# Mutating a nanobody against a DUF2849 domain-containing protein

Target sequence: MPLKILTANRLIDGRPVWYCADGGWSEEFSDAAVADTPHACTLFELAARQAIASNKVVDATLINVESHNGSFVALRLRERIRANGPTTHRCAENQNIYGEYRVSL

Starting nanobody sequence: QVQLQESGGGLVQAGGSLRLSCAASGSSSSNYVMGWYRQAPGKEREFVAAILSTQISAYADSVKGRFTISRDNAKNTVYLQMNSLKPEDTAVYYCAVESLFRGSRKYWGQGTQVTVSS

The target came from an unclassified Candidatus Tokpelaia. The site comprised a helical stretch from His39 to Gln50 and nearby loops, including Ala21 and Val34. The nanobody initially met the helix mainly through CDR2 and framework residues, while CDR3 reached the loop around Val34.

Residues are numbered sequentially along each chain, without an antibody numbering scheme, and every mutation was made in the binder. All structures and effects described here are model predictions, untested by experiment.

## Leu52Asp

The predicted binding outlook for Leu52Asp was strongly negative. In CDR2, Leu52 had rested against target Leu43, and the variant could not be placed reliably on the target. A carboxylate is costly to shield from water and probably suited this nonpolar neighbor poorly.

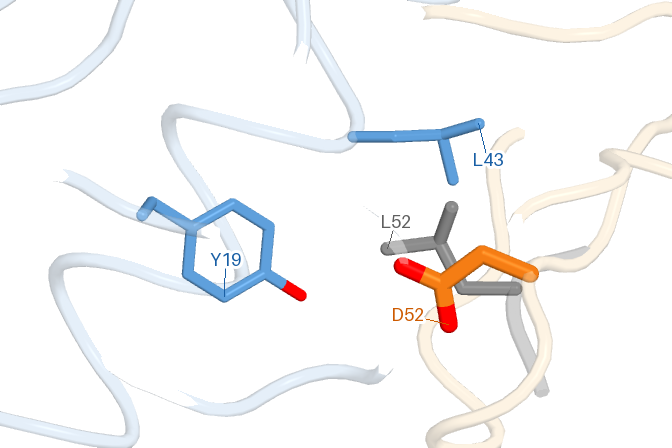
Leu52Asp is overlaid on the earlier pose near target Tyr19 and Leu43, with the old side chain gray, the new one orange and target residues blue. These views use one predicted model apiece and draw its polar contacts as dashes; the text goes by what most predictions agree on, which may be fewer bonds.

## Ala50Leu

The modelled effect of Ala50Leu on affinity was detrimental. CDR2 Ala50 had only grazed target His39 and Leu43. Leucine made firmer contact with Leu43, but the hydrogen bond from binder Tyr37 to target His39 disappeared, suggesting that the added bulk disturbed a useful neighbor.

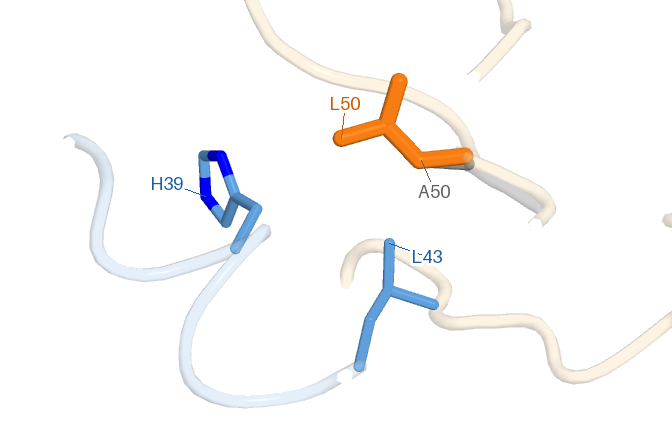
Ala50Leu is shown with target His39 and Leu43.

## Ser57Leu

Against the best design so far, Ser57Leu was predicted to lose heavily on binding. CDR2 Ser57 had lain at the edge of contact with target Leu43 and Leu46, and leucine left the binding pose uncertain. Despite the nonpolar surroundings, there may have been too little room.

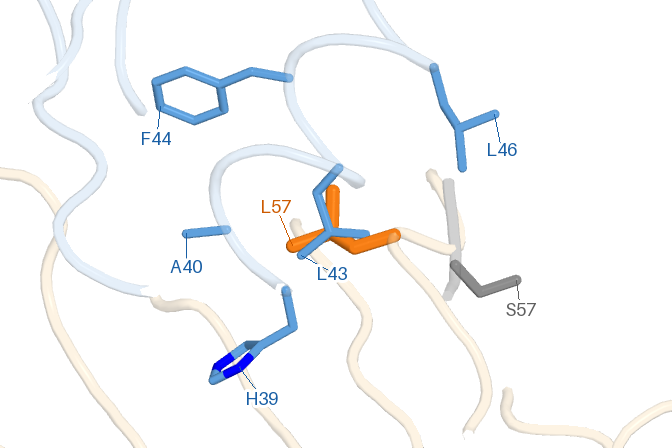
Ser57Leu is overlaid on the earlier pose near target His39, Ala40, Leu43, Phe44 and Leu46.

## Asn31Met/Ser57His

The computed affinity of Asn31Met/Ser57His came out far behind the best design so far. CDR1 Asn31 had contacted target Ala21, while Ser57 skimmed the helix. With both side chains enlarged, no dependable complex emerged, and the two effects could not be separated.

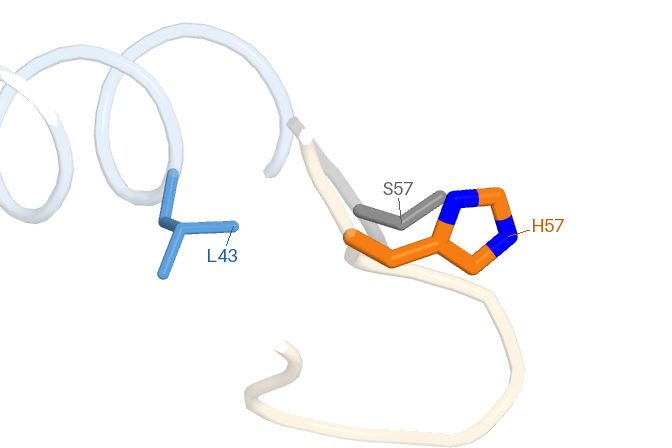
The Ser57His mutation is shown with target Leu43.

## Ser30Tyr/Ser57Thr

Ser30Tyr/Ser57Thr had a very poor predicted binding outlook. CDR1 Ser30 had been in marginal contact with target Ala21 and Asp22, and the variant's placement was uncertain. Either the large aromatic ring or the extra methyl group at position 57 could have interfered.

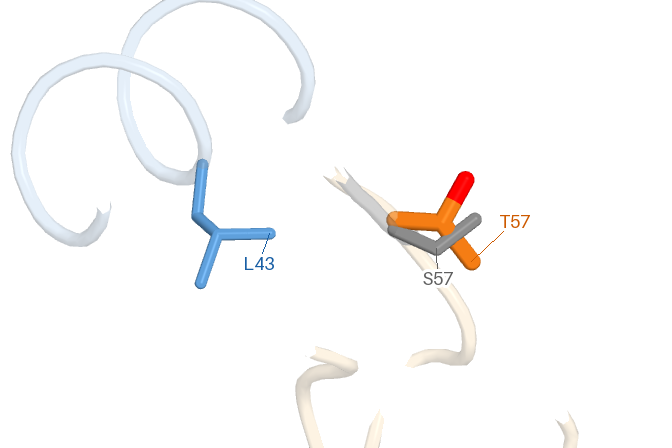
Ser57Thr is overlaid on the earlier pose beside target Leu43.

## Leu52Ala

The expected effect of Leu52Ala on affinity was unfavorable. Alanine kept no consistent target contact, and although binder Ile56 picked up target Leu43, this apparently did not compensate. The penalty was milder than with aspartate, consistent with lost nonpolar contact costing less than an added charge.

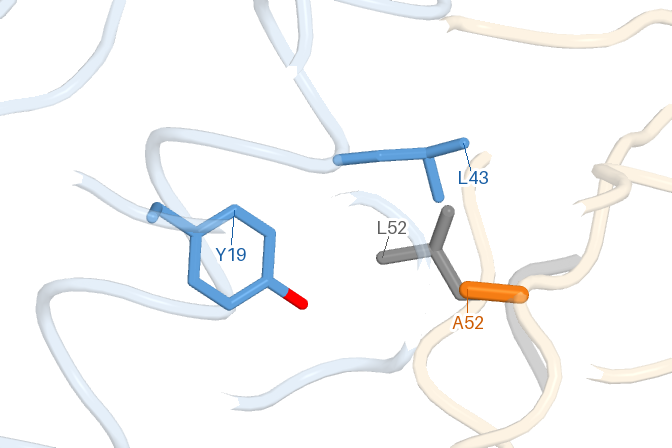
Leu52Ala is shown with target Tyr19 and Leu43.

## Ile56Phe/Glu98Arg

Ile56Phe/Glu98Arg was predicted to lose to the best design so far by a wide margin. CDR2 Ile56 had lain against target Leu46, Ala47 and Gln50, and CDR3 Glu98 sat near the like-charged target Asp36. Reversing that charge might seem helpful, but the double mutant had no well-defined pose, and neither change could be singled out.

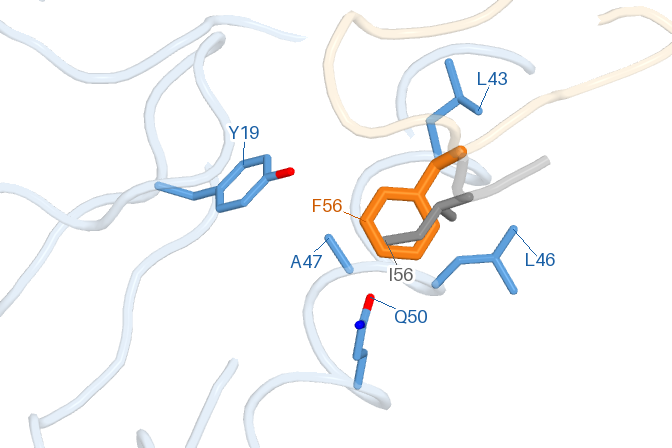
Ile56Phe is shown with target Tyr19, Leu43, Leu46, Ala47 and Gln50.

## Glu98Phe

In modelled affinity, Glu98Phe fell far behind the best design so far. Phenylalanine removed the like-charge pairing with target Asp36 and leaned on target His39, while binder Arg102 reached target Phe72. These apparently favorable changes did not account for the loss.

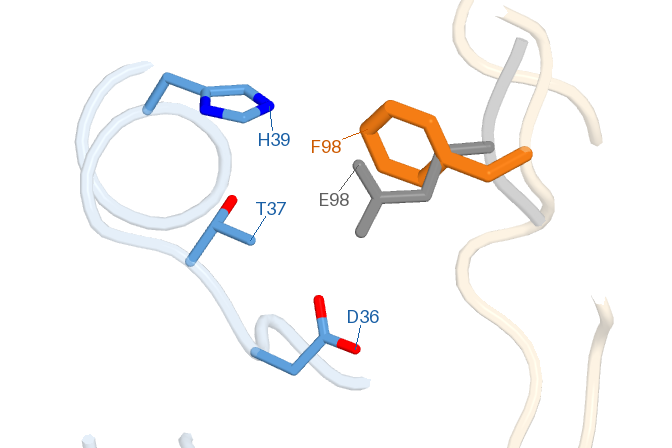
Glu98Phe is shown with target Asp36, Thr37 and His39.

## Ser57Ala/Phe101Thr

The predicted binding outlook for Ser57Ala/Phe101Thr was positive. Like serine, Ala57 only brushed target Leu43 and Leu46. In CDR3, Phe101 had contacted target Asp31, whereas threonine had no consistent partner. Dropping a hydroxyl beside the leucines or a ring beside an acid might have helped, but neither was tested alone. Both mutations were carried forward.

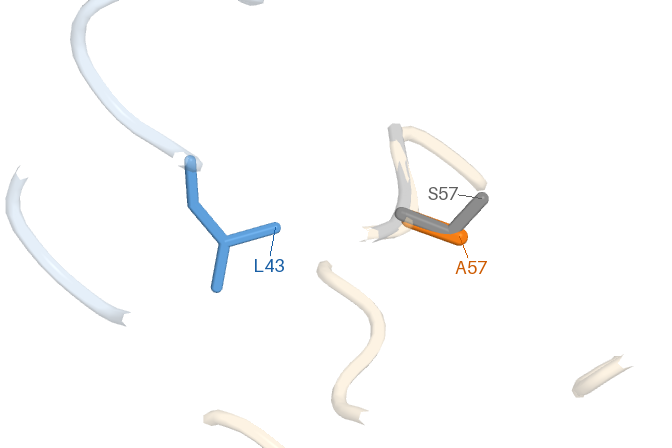
Ser57Ala is shown with target Leu43.

## Ala58Asp

Ala58Asp had no appreciable effect on computed affinity and was not kept. CDR2 Ala58 had contacted target Thr42 and Leu43; aspartate retained only Thr42. Binder Glu98 traded a hydrogen bond with target His39 for one with Thr37, and binder Asn31 lost contact with target Ala21. The polar Thr42 may have made the charge tolerable.

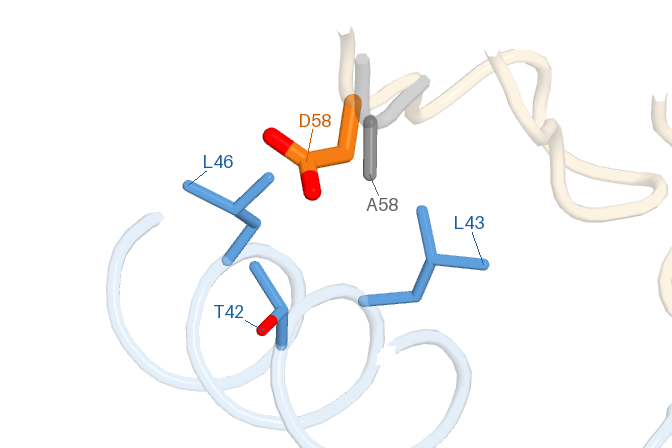
Ala58Asp is shown with target Thr42, Leu43 and Leu46.

## Leu100Gln

Against the best design so far, Leu100Gln was expected to lose on binding. CDR3 Leu100 had nestled against target Ala21 and Phe44 and formed a backbone-to-backbone hydrogen bond with target Val34. Glutamine contacted only target Ala33, and binder Asn31 also lost target Ala21. A nonpolar side chain probably helped hold this backbone in place.

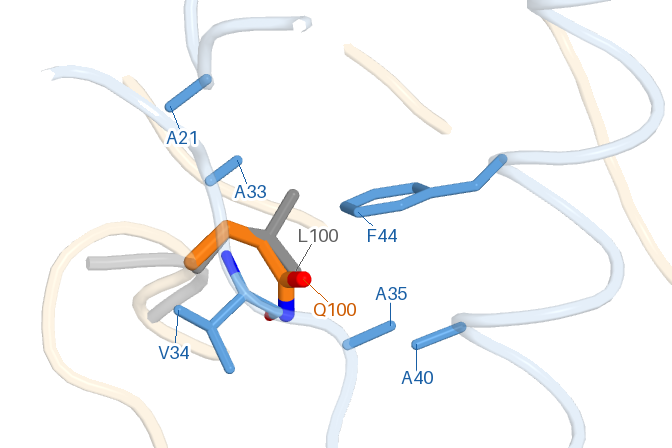
Leu100Gln is shown with target Ala21, Ala33, Val34, Ala35, Ala40 and Phe44.

## Leu52Arg

The predicted affinity of Leu52Arg came out far below that of the best design so far. Replacing the leucine beside target Leu43 again left no trustworthy pose. With both charges and alanine faring badly, position 52 appeared to need a substantial nonpolar side chain.

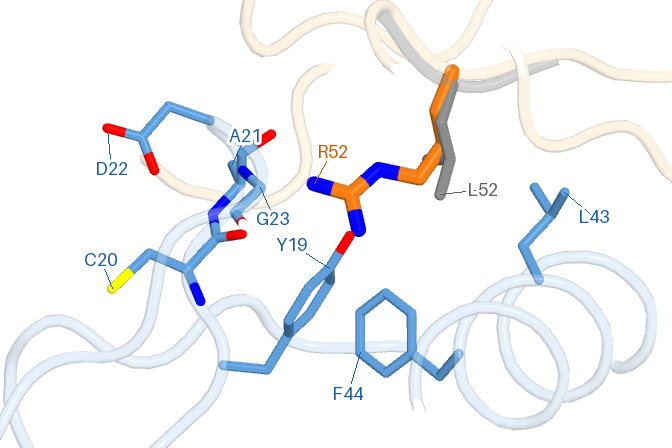
Leu52Arg is overlaid on the earlier pose near target Tyr19, Ala21, Asp22, Leu43 and Phe44.

## Ser104Leu

Ser104Leu had a favorable predicted binding outlook. CDR3 Ser104, hydrogen-bonded to target Asp36 in the starting design, by now made only slight contact with it. Leucine reached target Leu3, Val34, Asp36 and Phe72, and binder Leu100 gained target Ala33. Covering this largely hydrophobic patch probably drove the improvement, and the mutation was kept.

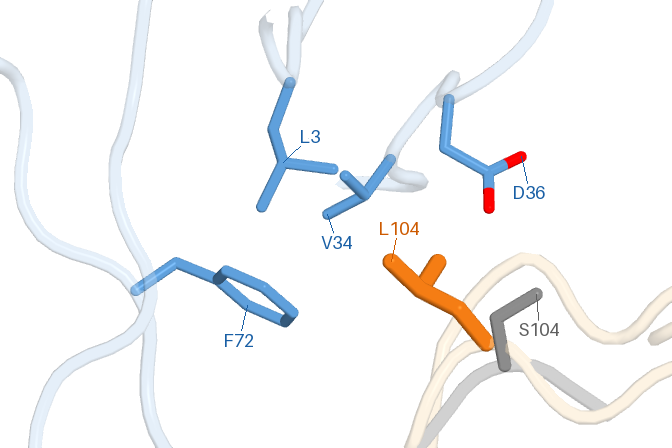
Ser104Leu is shown with target Leu3, Val34, Asp36 and Phe72.

## Ala57Phe/Ala58Thr

The modelled effect of Ala57Phe/Ala58Thr on affinity was severely detrimental. Phe57 made a backbone hydrogen bond to target Arg49, but Thr58 only skimmed target Thr42 and Leu46, giving up alanine's closer fit to Thr42 and Leu43. Binder Leu100 lost target Ala21 and Ala33, and binder Leu104 lost target Leu3. The combined bulk in CDR2 may have shifted the whole nanobody.

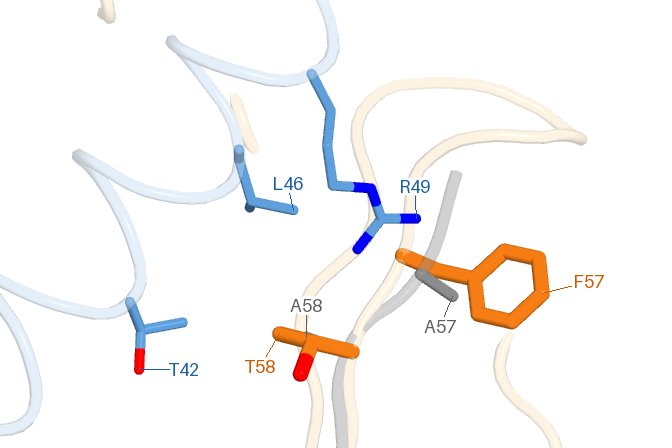
Ala57Phe/Ala58Thr is shown with target Thr42, Leu46 and Arg49, with the old binder overlaid on the new pose.

## Leu100Ile

Leu100Ile was predicted to beat the best design so far on binding. Isoleucine preserved the contacts with target Ala21, Ala33 and Phe44 and the backbone bond to Val34. Binder Lys106 gained a salt bridge with target Asp36, and binder Glu98 no longer sat close to that acid. Branching nearer the backbone may have adjusted CDR3 into a better charge arrangement. The mutation was carried forward.

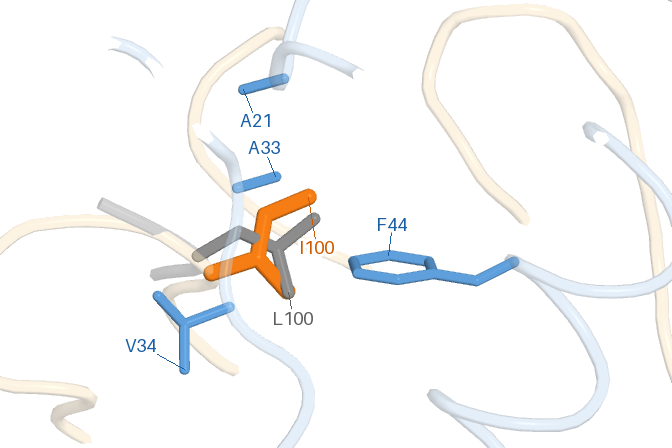
Leu100Ile is shown with target Ala21, Ala33, Val34 and Phe44.

## Asn31Leu

The computed affinity of Asn31Leu trailed far behind the best design so far. Asn31 had by now only grazed target Ala21; leucine found no lasting partner, and binder Tyr32 contacted Ala21 instead. Binder Ser30 lost target Asp22, binder Ala58 lost target Thr42, and the backbone bond from binder Ile100 to target Val34 broke. Binder Glu98 was again near target Asp36. Such scattered changes suggested that Asn31 supported the loop shape or the overall pose.

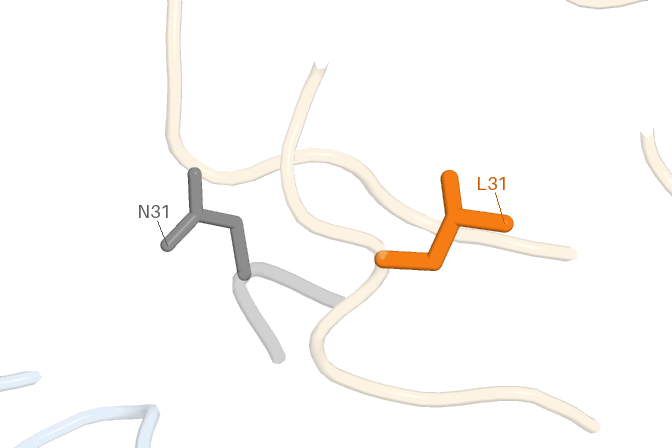
Asn31Leu is shown with the old binder overlaid on the new pose and no target residue near enough to draw.

## Val33Ile

The predicted binding outlook for Val33Ile was neutral. In CDR1, isoleucine kept valine's contact with target Leu43 and added target Ala40. Binder Glu98 returned to the vicinity of target Asp36, possibly offsetting that gain, and valine was retained.

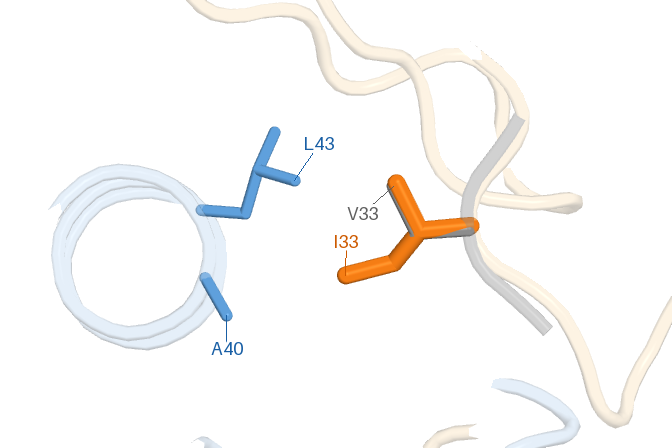
Val33Ile is shown with target Ala40 and Leu43.

## Glu98Asn

The expected effect of Glu98Asn on affinity was strongly detrimental. Glu98 had hydrogen-bonded to target His39, whereas asparagine bonded to target Asp36, and binder Lys106 lost its salt bridge there. Binder Ser30 lost target Asp22, while binder Asn31 and Arg102 gained target Ala21 and Phe72, respectively. Together with the phenylalanine result, this suggested that glutamate's reach and charge near His39 outweighed any repulsion from Asp36.

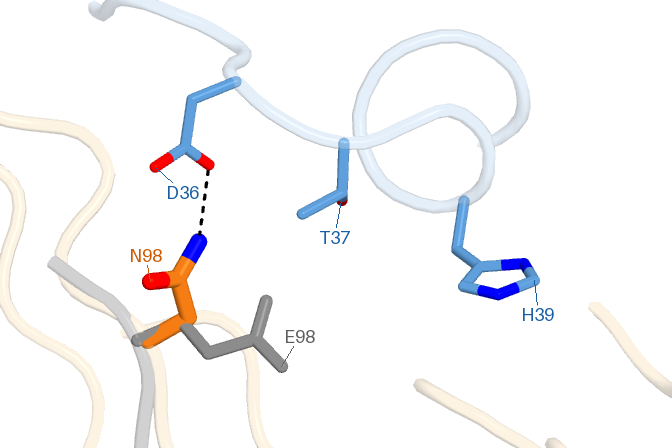
Glu98Asn is shown with target Asp36, Thr37 and His39.

## Ile51Leu/Thr101Asp

Against the best design so far, Ile51Leu/Thr101Asp was predicted to lose on binding. CDR2 position 51 stayed in marginal contact with target Leu43, while Asp101 gave up threonine's light touch on target Ala21. Binder Arg102 gained contacts with target Ser30 and the backbone of target Phe29. In CDR1, binder Asn31 gained target Ala21 as binder Ser30 lost target Asp22. These exchanges did not clearly explain the decline, and neither mutation was kept.

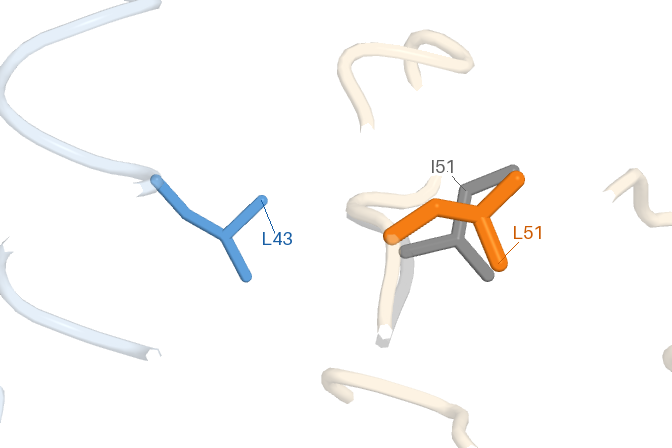
Ile51Leu is shown with target Leu43.

## The overall best design

The best design carried Ser57Ala/Leu100Ile/Phe101Thr/Ser104Leu. Its interface was modelled with confidence, and its predicted binding was far better than that of the starting nanobody.

Final sequence: QVQLQESGGGLVQAGGSLRLSCAASGSSSSNYVMGWYRQAPGKEREFVAAILSTQIAAYADSVKGRFTISRDNAKNTVYLQMNSLKPEDTAVYYCAVESITRGLRKYWGQGTQVTVSS

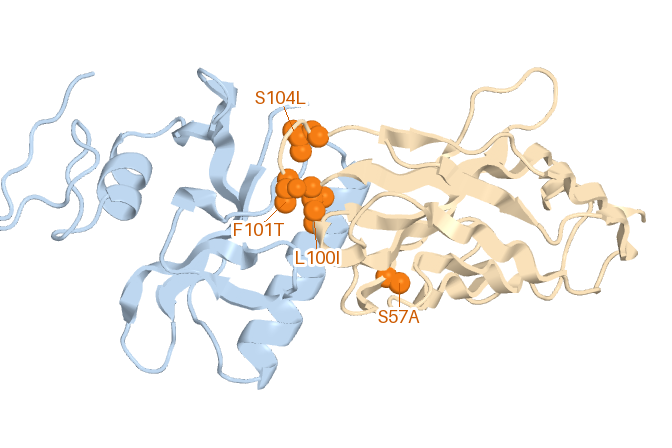
The final complex is shown with the target pale blue, the binder pale orange and the side chains that differ from the start as orange spheres.

## What this target wants from a binder

The predictions favor nonpolar coverage of the target helix. Binder Leu52 and either valine or isoleucine at 33 met target Leu43, and binder Ile56 covered target Leu46, Ala47 and Gln50. Small residues appeared to suit binder positions 50 and 57, while position 58 accepted alanine or aspartate.

In CDR3, they favor branched hydrophobic side chains: isoleucine at 100 against target Ala21, Ala33 and Phe44, with its backbone bonded to Val34, and leucine at 104 against target Leu3, Val34 and Phe72. They also favor preserving the polar contacts, with binder Tyr37 and Glu98 bonded to target His39, which also rested on binder Phe47, and binder Lys106 paired with target Asp36.

The changes to avoid, by these predictions, are charge or truncation at binder position 52, added bulk at 50 or 57, a polar side chain such as glutamine at 100, and replacement of Asn31 or Glu98. An added contact did not by itself improve predicted binding, and it often came at the expense of contacts elsewhere.